# Shaping a minibinder against Archease

This site on Archease from Amycolatopsis poses a mixed chemical problem. A strand edge offers backbone hydrogen bonds, a neighbouring helix offers nonpolar surface, and charged side chains border both. A binder has to cover the nonpolar parts while compensating any polar groups it removes from water.

The target sequence is: MGRSGQGPVLKQNARGARRVVHDADLRIEAWGPTREACLAEAVRALVESFVRARPTGVCAAWWFEAGGSTGGSVLVALLDGVVAMMRTRSRIPVTVEGVVVDGSMVGLRCQITDLGAVIPAGAIPKGVSRREVRCERTERGWRCAARIDV

The starting binder, 68 residues long, is: MFFEAVIEVFDELVKKTGSEDFRFRIYYNDDDDTMYVIVRNEKTGKTYRYLIYDEDDEYKPELIEEKN

Computed backbone of the complex, before any changes:
């Protein structure tokens, strides 16, 4: 649980994400008015961590469903699934939309492009730490956090 | 890491089927540190269920069900 320092309620957009580098790891924090929007922002932040410029070309669509025993577990399933798909298909999400499926499952709808069509800023992340992962409802919507192994 | 085991599942299925047209559902159970990966071949409708679990500090994928 984070304590003091940041005024948690002031001046945040309805959705967004930020990335913080620490000890060669990357920490992602994301938020949104719904759980699926918050999770989608986390995926966008993950992709943006290693892509310098986004291409305009789209070559396909991609659908993926993630769930888990806790809010943090959903985020683990989602982000590790995205990393696996990027690495196995040599493709990256260009657009990301979170979709309600049912119960604890969240769908991710993406437009994707070939990895060779982007200018990289780094390597594709290796995965998500199962520690320090959260995705939870707040008074204003939803917030999640994860540490990414790079 | 789970993603390495998920990659292993995907690579195996591509090699076995000759197709990359798969739909995925991934569920992570924090209680016992396991992950279910359910994969559907979109062209044939055939489904595969894998369990990924930690054995000796290495995540292992195991095919536990194949249907259709």
């Amino acid at each position: 649980m984070g304590r003091s320092g940041q005024g948690p309620v002031l001046k945040q957009n309805a959705r967004g994400a930020r990335r913080v580098v620490h000890d060669a790891d990357l920490r992602i924090e994301a938020w949104g008015p719904t759980r699926e929007a918050c999770l989608a922002e986390a995926v966008r932040a993950l992709v943006e961590s290693f892509v310098r410029a986004r291409p305009t070309g789209v070559c396909a669509a991609w659908w993926f469903e993630a769930g888990g025993s806790t809010g943090g577990s959903v985020l683990v399933a989602l982000l590790d699934g995205v990393v696996a798909m990027m690495r196995t298909r040599s493709r990256i999400p260009v657009t990301v939309e979170g979709v309600v499926v049912d119960g604890s499952m969240v769908g991710l709808r993406c437009q994707i492009t070939d990895l060779g069509a982007v200018i990289p800023a780094g390597a594709i992340p290796k995965g998500v730490s199962r520690r320090e992962v959260r995705c939870e409802r707040t008074e204003r919507g939803w917030r999640c956090a994860a540490r990414i192994d790079v | 890491m789970f993603f390495e085991a998920v990659i292993e599942v995907f690579d195996e299925l591509v090699k076995k089927t000759g197709s990359e047209d798969f739909r995925f559902r991934i569920y992570y159970n924090d209680d016992d540190d396991t992950m279910y990966v359910i994969v559907r071949n979109e062209k044939t409708g055939k489904t595969y269920r894998y369990l990924i679990y930690d054995e000796d500090d290495e995540y292992k994928p195991e095919l536990i069900e194949e249907k259709n």

All structures and changes in binding described here are computed predictions, not measurements. Each step mutates the best design so far and is compared with it. Target residues are labelled as such; all others belong to the binder.

## The paired strands and their surroundings

Step 1. Is F24V predicted to be harmful or helpful?

Result: Neither, apparently, so the starting design stays. In the binder's first strand, F24 rests against target F64 and pairs its backbone with target E65. Valine preserves both interactions, suggesting that they do not require a ring.

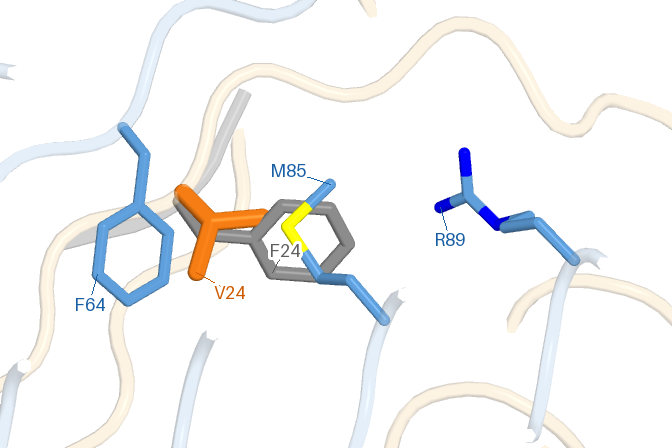
F24V near target F64, M85 and R89, with the old side chain gray, the new one orange and target residues blue. The close-ups each come from a single predicted structure, whose polar contacts are dashed; the description keeps to bonds found in a majority of the models.

Step 2. In the model, do Y28K and D31T tighten or loosen the complex?

Result: They loosen the modelled complex and are dropped. Y28, in the first strand, lies against target S73, V76 and R130. Lysine keeps the backbone pairing but loses target V76 and R130, and its positive charge may suit the nearby arginine poorly. Loop residue 31 only grazes target S69 in either form, though its effect is not isolated.

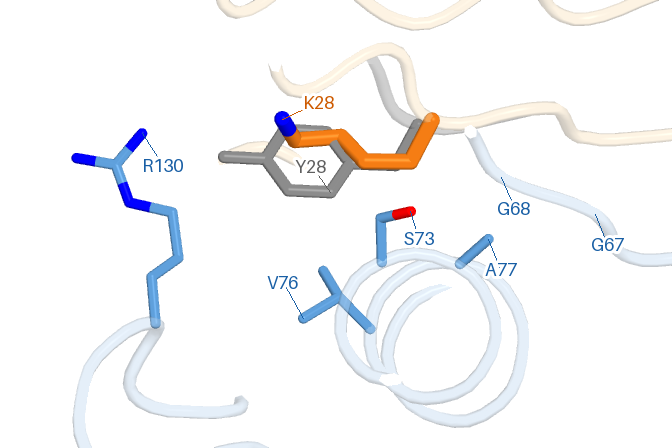
Y28K beside target S73, V76 and R130.

Step 3. Is weaker binding expected from Y28W?

Result: Yes, far weaker binding is predicted, and tyrosine stays. Tryptophan keeps the same partners, but elsewhere F2 loses target R130, I26 loses target A77, and E20 loses a hydrogen bond to target R89. The larger ring may shift the binder, at a cost that a new salt bridge from D11 to target R89 does not repay.

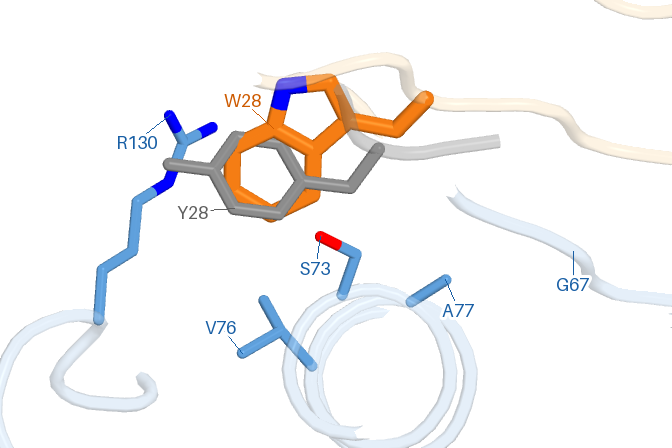
Y28W among target S73, V76, A77 and R130.

Step 4. Does the Y28F variant gain or lose predicted affinity?

Result: It loses a great deal in the prediction and is discarded. The binder can no longer be placed reliably, so there are no new contacts to inspect. Only a hydroxyl has been removed, which suggests that tyrosine's polar tip matters near target R130.

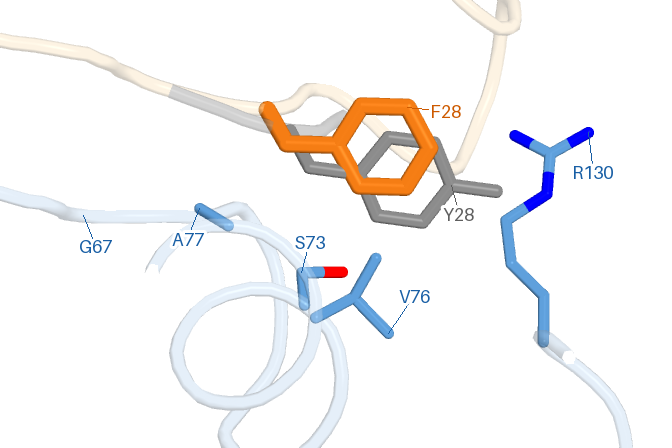
Y28F with target S73, V76 and R130.

Step 5. What do F22Y, Y27L and D31E predict for target engagement?

Result: Much weaker engagement is expected, and none is kept. Originally, Y27 covers target G67 and G68 and hydrogen-bonds to the target backbone, which a leucine side chain cannot do. F22 and D31 merely brush target R89 and S69, respectively. The variant has no dependable bound structure, and blame cannot be assigned to one mutation.

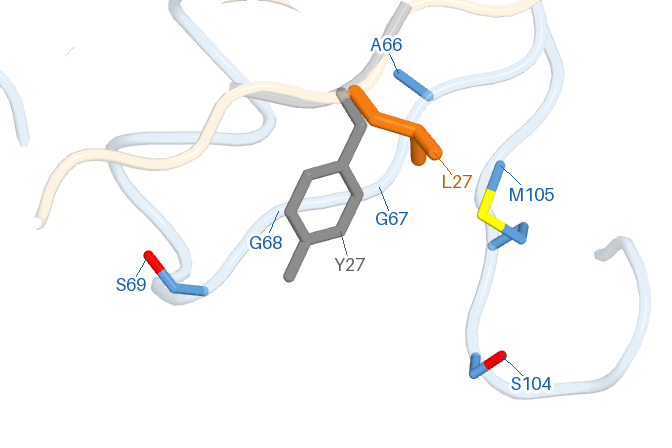
Y27L near target G67, G68, S69 and M105.

Step 6. Would a variant with F24Y, M35I and Y59F be expected to bind less well?

Result: No, it is predicted to bind about as well, and is not adopted. Y24 adds a hydrogen bond to target R89, while F59, in the fourth strand, loses the one to target R130. Residue 35, in the second strand, gives up a marginal contact with target A77. The gains and losses may cancel.

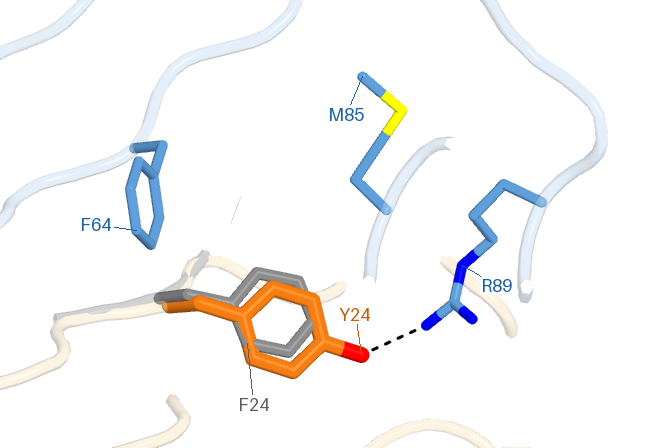
F24Y beside target F64, M85 and R89.

## The helix tip and the strand edge

Step 7. Is F2T harmful or helpful to modelled binding?

Result: Helpful, apparently, and it is carried forward. At the start of the binder's first helix, F2 leans on target R130. Threonine instead hydrogen-bonds to target D80, as does the backbone of F3. A small polar residue plausibly lets this carboxylate approach the helix's amino end, a favorable setting for negative charge.

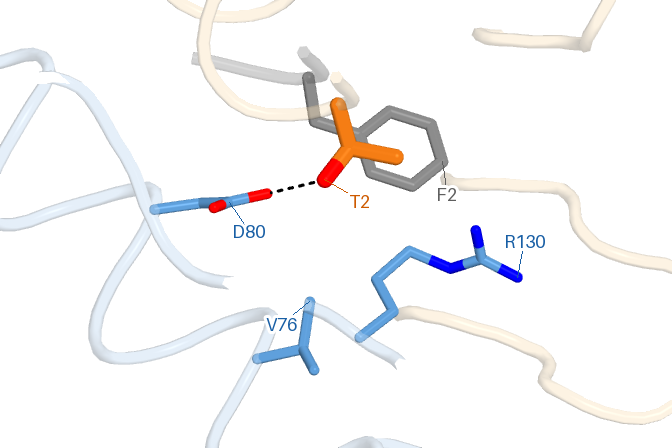
F2T with target V76, D80 and R130.

Step 8. Do F24Y, N29D and D30E tighten or loosen the computed complex?

Result: They tighten it in the model, and all join F2T. In the loop after the first strand, E30 retains a backbone hydrogen bond to target S69 and adds a hydrogen bond to target T70, perhaps through its longer reach. Residue 29 still only skims target S69. Y24 keeps target F64 but loses target G81 and M85, which F24 touches in this background. No mutation earns the credit alone.

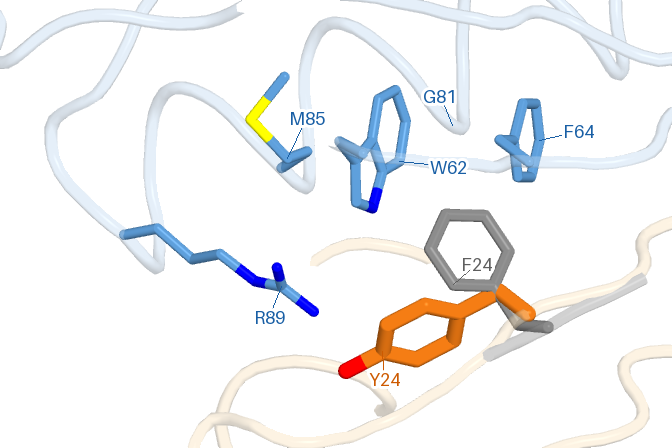
F24Y among target F64, G81, M85 and R89.

Step 9. Is poorer binding expected with Y27L, Y28L and E30N?

Result: Yes, much poorer binding is predicted, so the set is rejected. The leucines still touch the target but cannot replace the hydrogen bonds from Y27 to target G68 and from Y28 to target R130. N30 loses target T70, and Y59 also parts from target R130. Nonpolar contact seems an inadequate substitute for these polar links.

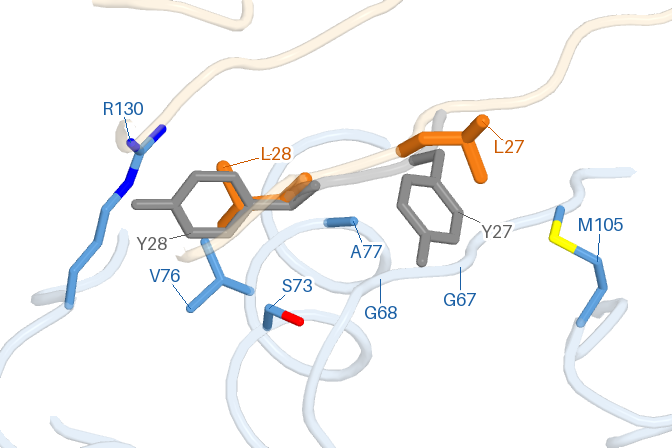
Y27L and Y28L near target G67, G68, V76 and R130.

## The helix face and the adjoining strand

Step 10. Do I7E and Y24H raise or lower predicted affinity?

Result: Predicted affinity rises, and both are kept. On the helix, I7 touches target A84, whereas E7 forms a salt bridge with target R87. The smaller ring of H24 retains target F64 and regains target G81 and M85. Charge pairing, a closer fit or both could explain the gain.

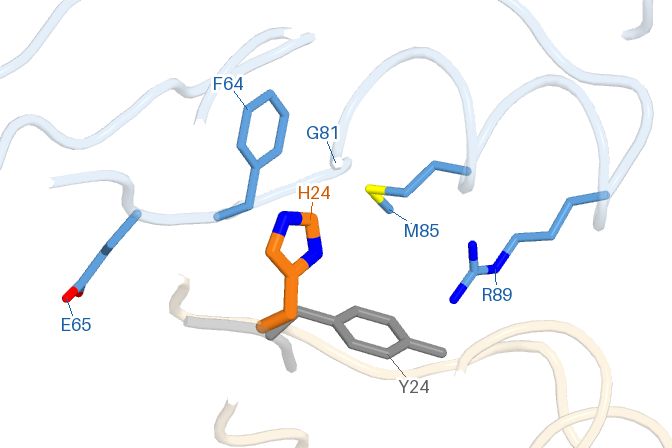
Y24H beside target F64, G81 and M85.

Step 11. What is the expected consequence of F10Y for engagement?

Result: Far weaker engagement is predicted, so F10 stays. Its ring sits against G81, A84, M85 and T88 on the target helix. With tyrosine, both this residue and H24 lose target G81. The largely nonpolar patch may have neither room nor a partner for a hydroxyl.

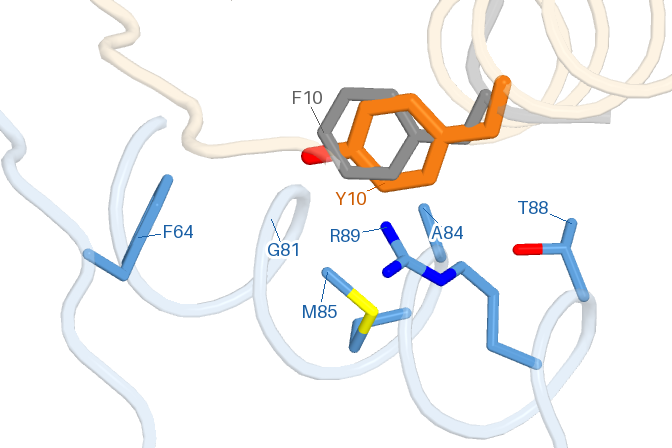
F10Y with target G81, A84, M85 and T88.

Step 12. Would R23Y, R25K and Y28V be expected to make the design bind less well?

Result: Yes, weaker binding is predicted, and they are dropped. Along the first strand, Y23 preserves contact with target W63, but K25 loses target M105 and the salt bridge to target E65. V28 gains target A77 while losing the hydrogen bond to target R130. Backbone pairing at position 28 survives, so the side-chain losses are plausible causes.

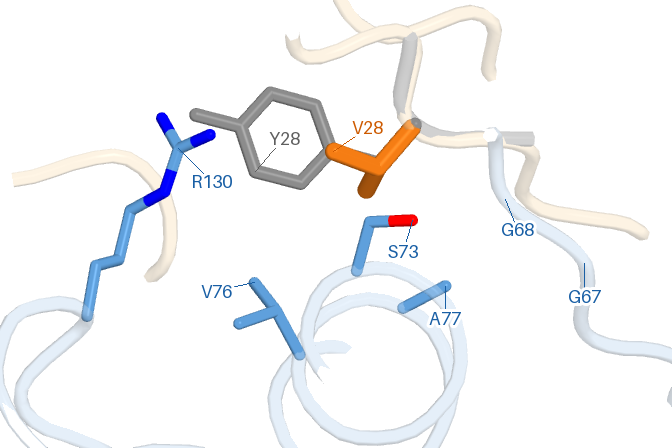
Y28V near target S73, V76, A77 and R130.

Step 13. Are F10L and Y28L together predicted to help or harm?

Result: They apparently do great harm, and neither is kept. Leucine replaces both the ring lying on the target helix and the ring that hydrogen-bonds to target R130. The variant's placement is too uncertain to show which loss matters more.

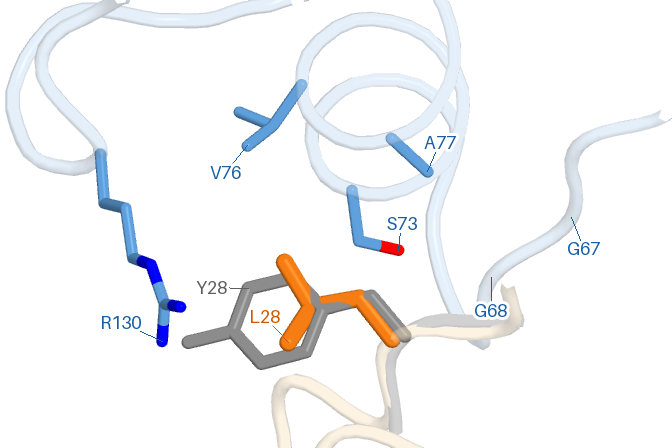
Y28L among target S73, V76 and R130.

## The charged rim and nearby nonpolar surface

Step 14. Do M1S, T2L and E20D tighten or loosen the modelled complex?

Result: Neither; predicted binding is similar, and the best design so far stands. S1 sheds only faint contacts, while L2 keeps target R130 but loses the hydrogen bond to target D80. In the loop before the first strand, D20 preserves E20's contact with target R89 and salt bridge to target R91, and adds a backbone hydrogen bond to the latter. Either acid seems acceptable, although opposing effects could be hidden.

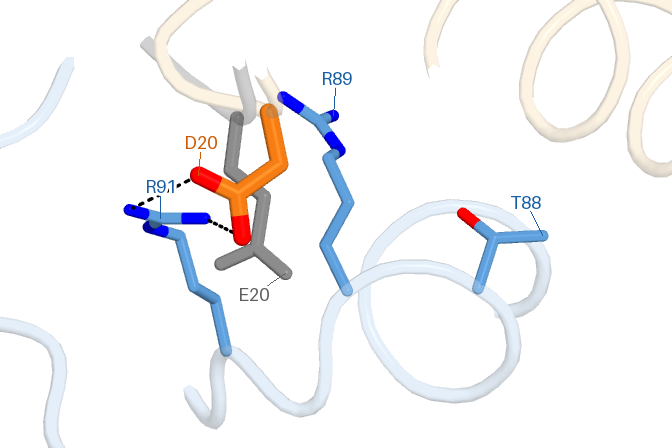
E20D beside target T88, R89 and R91.

Step 15. Is weaker binding predicted after E7N and H24V?

Result: Yes, weaker binding is expected, and the pair is rejected. Neutral N7 touches target A84 but loses the salt bridge to target R87. V24 adds backbone pairing with target W63 yet loses target G81 and M85. Valine is tolerated in step 1, which points toward the lost charge, but the background differs.

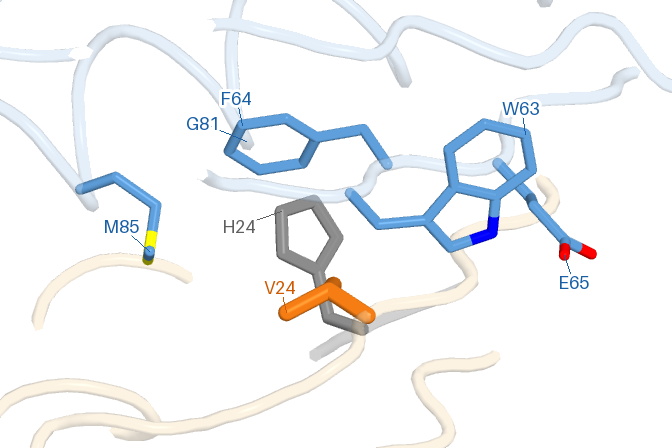
H24V with target W63, F64, G81 and M85.

Step 16. Does the variant with R25E and Y59T gain or lose predicted affinity?

Result: Its computed affinity falls sharply, and it is discarded. R25E replaces a salt bridge with a negative charge close to target E65, probably causing repulsion. The short T59 loses tyrosine's packing and hydrogen bond with target R130. Either change could be costly.

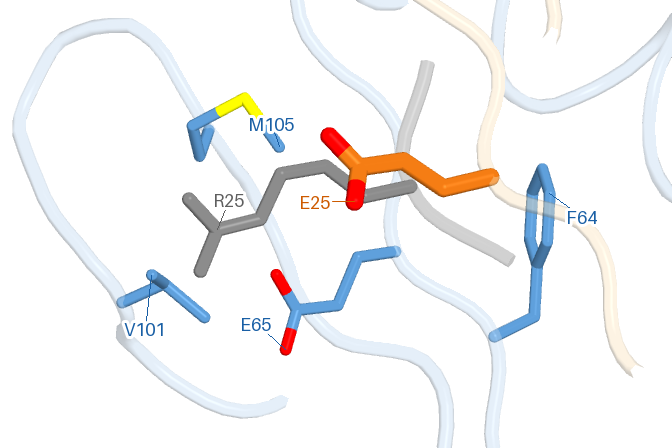
R25E near target E65 and M105.

Step 17. What is F22L predicted to do to target engagement?

Result: It is expected to weaken engagement greatly, so F22 remains. In the current design its ring lies against target R89, whereas leucine makes no lasting target contact. F3 also loses target D80 and V128. An aromatic face may suit the arginine, or help hold the binder's strand and helix in position.

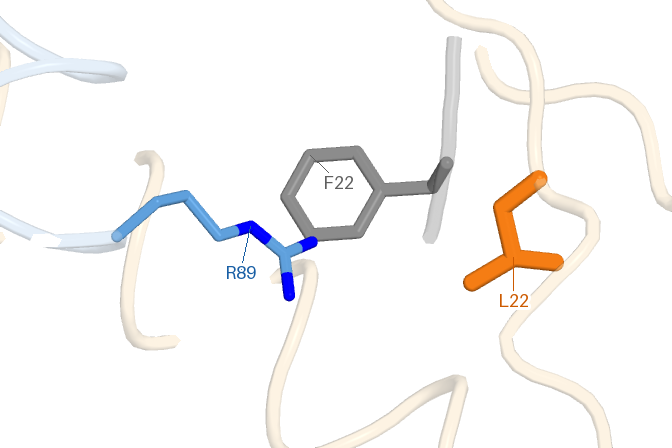
F22L beside target R89.

Step 18. Would a variant carrying F10T and F22M be expected to bind less well?

Result: Yes, far less well in the prediction, and neither mutation is kept. T10 retains target T88 but loses target G81, A84 and M85, while M22 loses target R89. Threonine is probably too small to cover the helix patch, though the two effects cannot be separated.

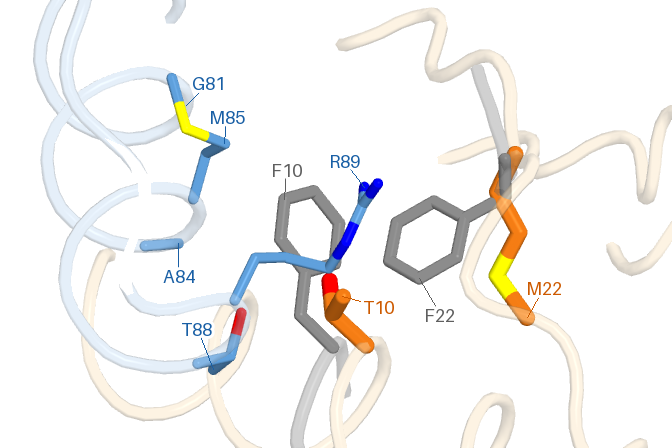
F10T and F22M with target G81, A84, M85, T88 and R89.

## The whole interface

The best design overall comes from step 10 and is predicted to bind far better than the start. It carries F2T, I7E, F24H, N29D and D30E, and its interface is modelled with confidence.

Its sequence is: MTFEAVEEVFDELVKKTGSEDFRHRIYYDEDDDTMYVIVRNEKTGKTYRYLIYDEDDEYKPELIEEKN

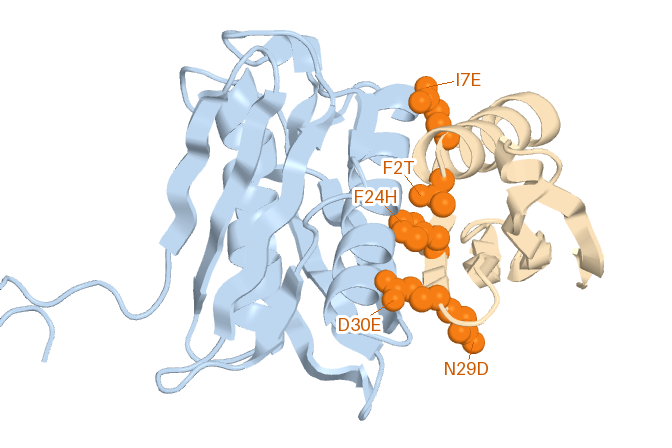
The final complex, with the target pale blue, the binder pale orange and side chains that differ from the start as orange spheres.

The predictions favor a strand whose backbone at positions 24, 26 and 28 pairs with target E65, G67 and S69. Single mutations give the clearest side-chain preferences: tyrosine at 28 near target V76 and R130, phenylalanine at 10 on the target helix, and phenylalanine at 22 beside target R89. Threonine is preferred to phenylalanine at 2, near target D80.

Combined mutations suggest, less firmly, acids at 7 and 20 facing target R87 and R91, arginine at 25 facing target E65, glutamate at 30 reaching target T70, and hydrogen-bonding tyrosines at 27 and 59. Position 24 is more tolerant, with histidine fitting against target F64, G81 and M85.

The predictions disfavor an acid opposite target E65 and nonaromatic replacements at 10, 22 or 28. Even similar rings are not interchangeable: adding a hydroxyl at 10, removing it at 28 or enlarging the ring at 28 each greatly weakens predicted binding.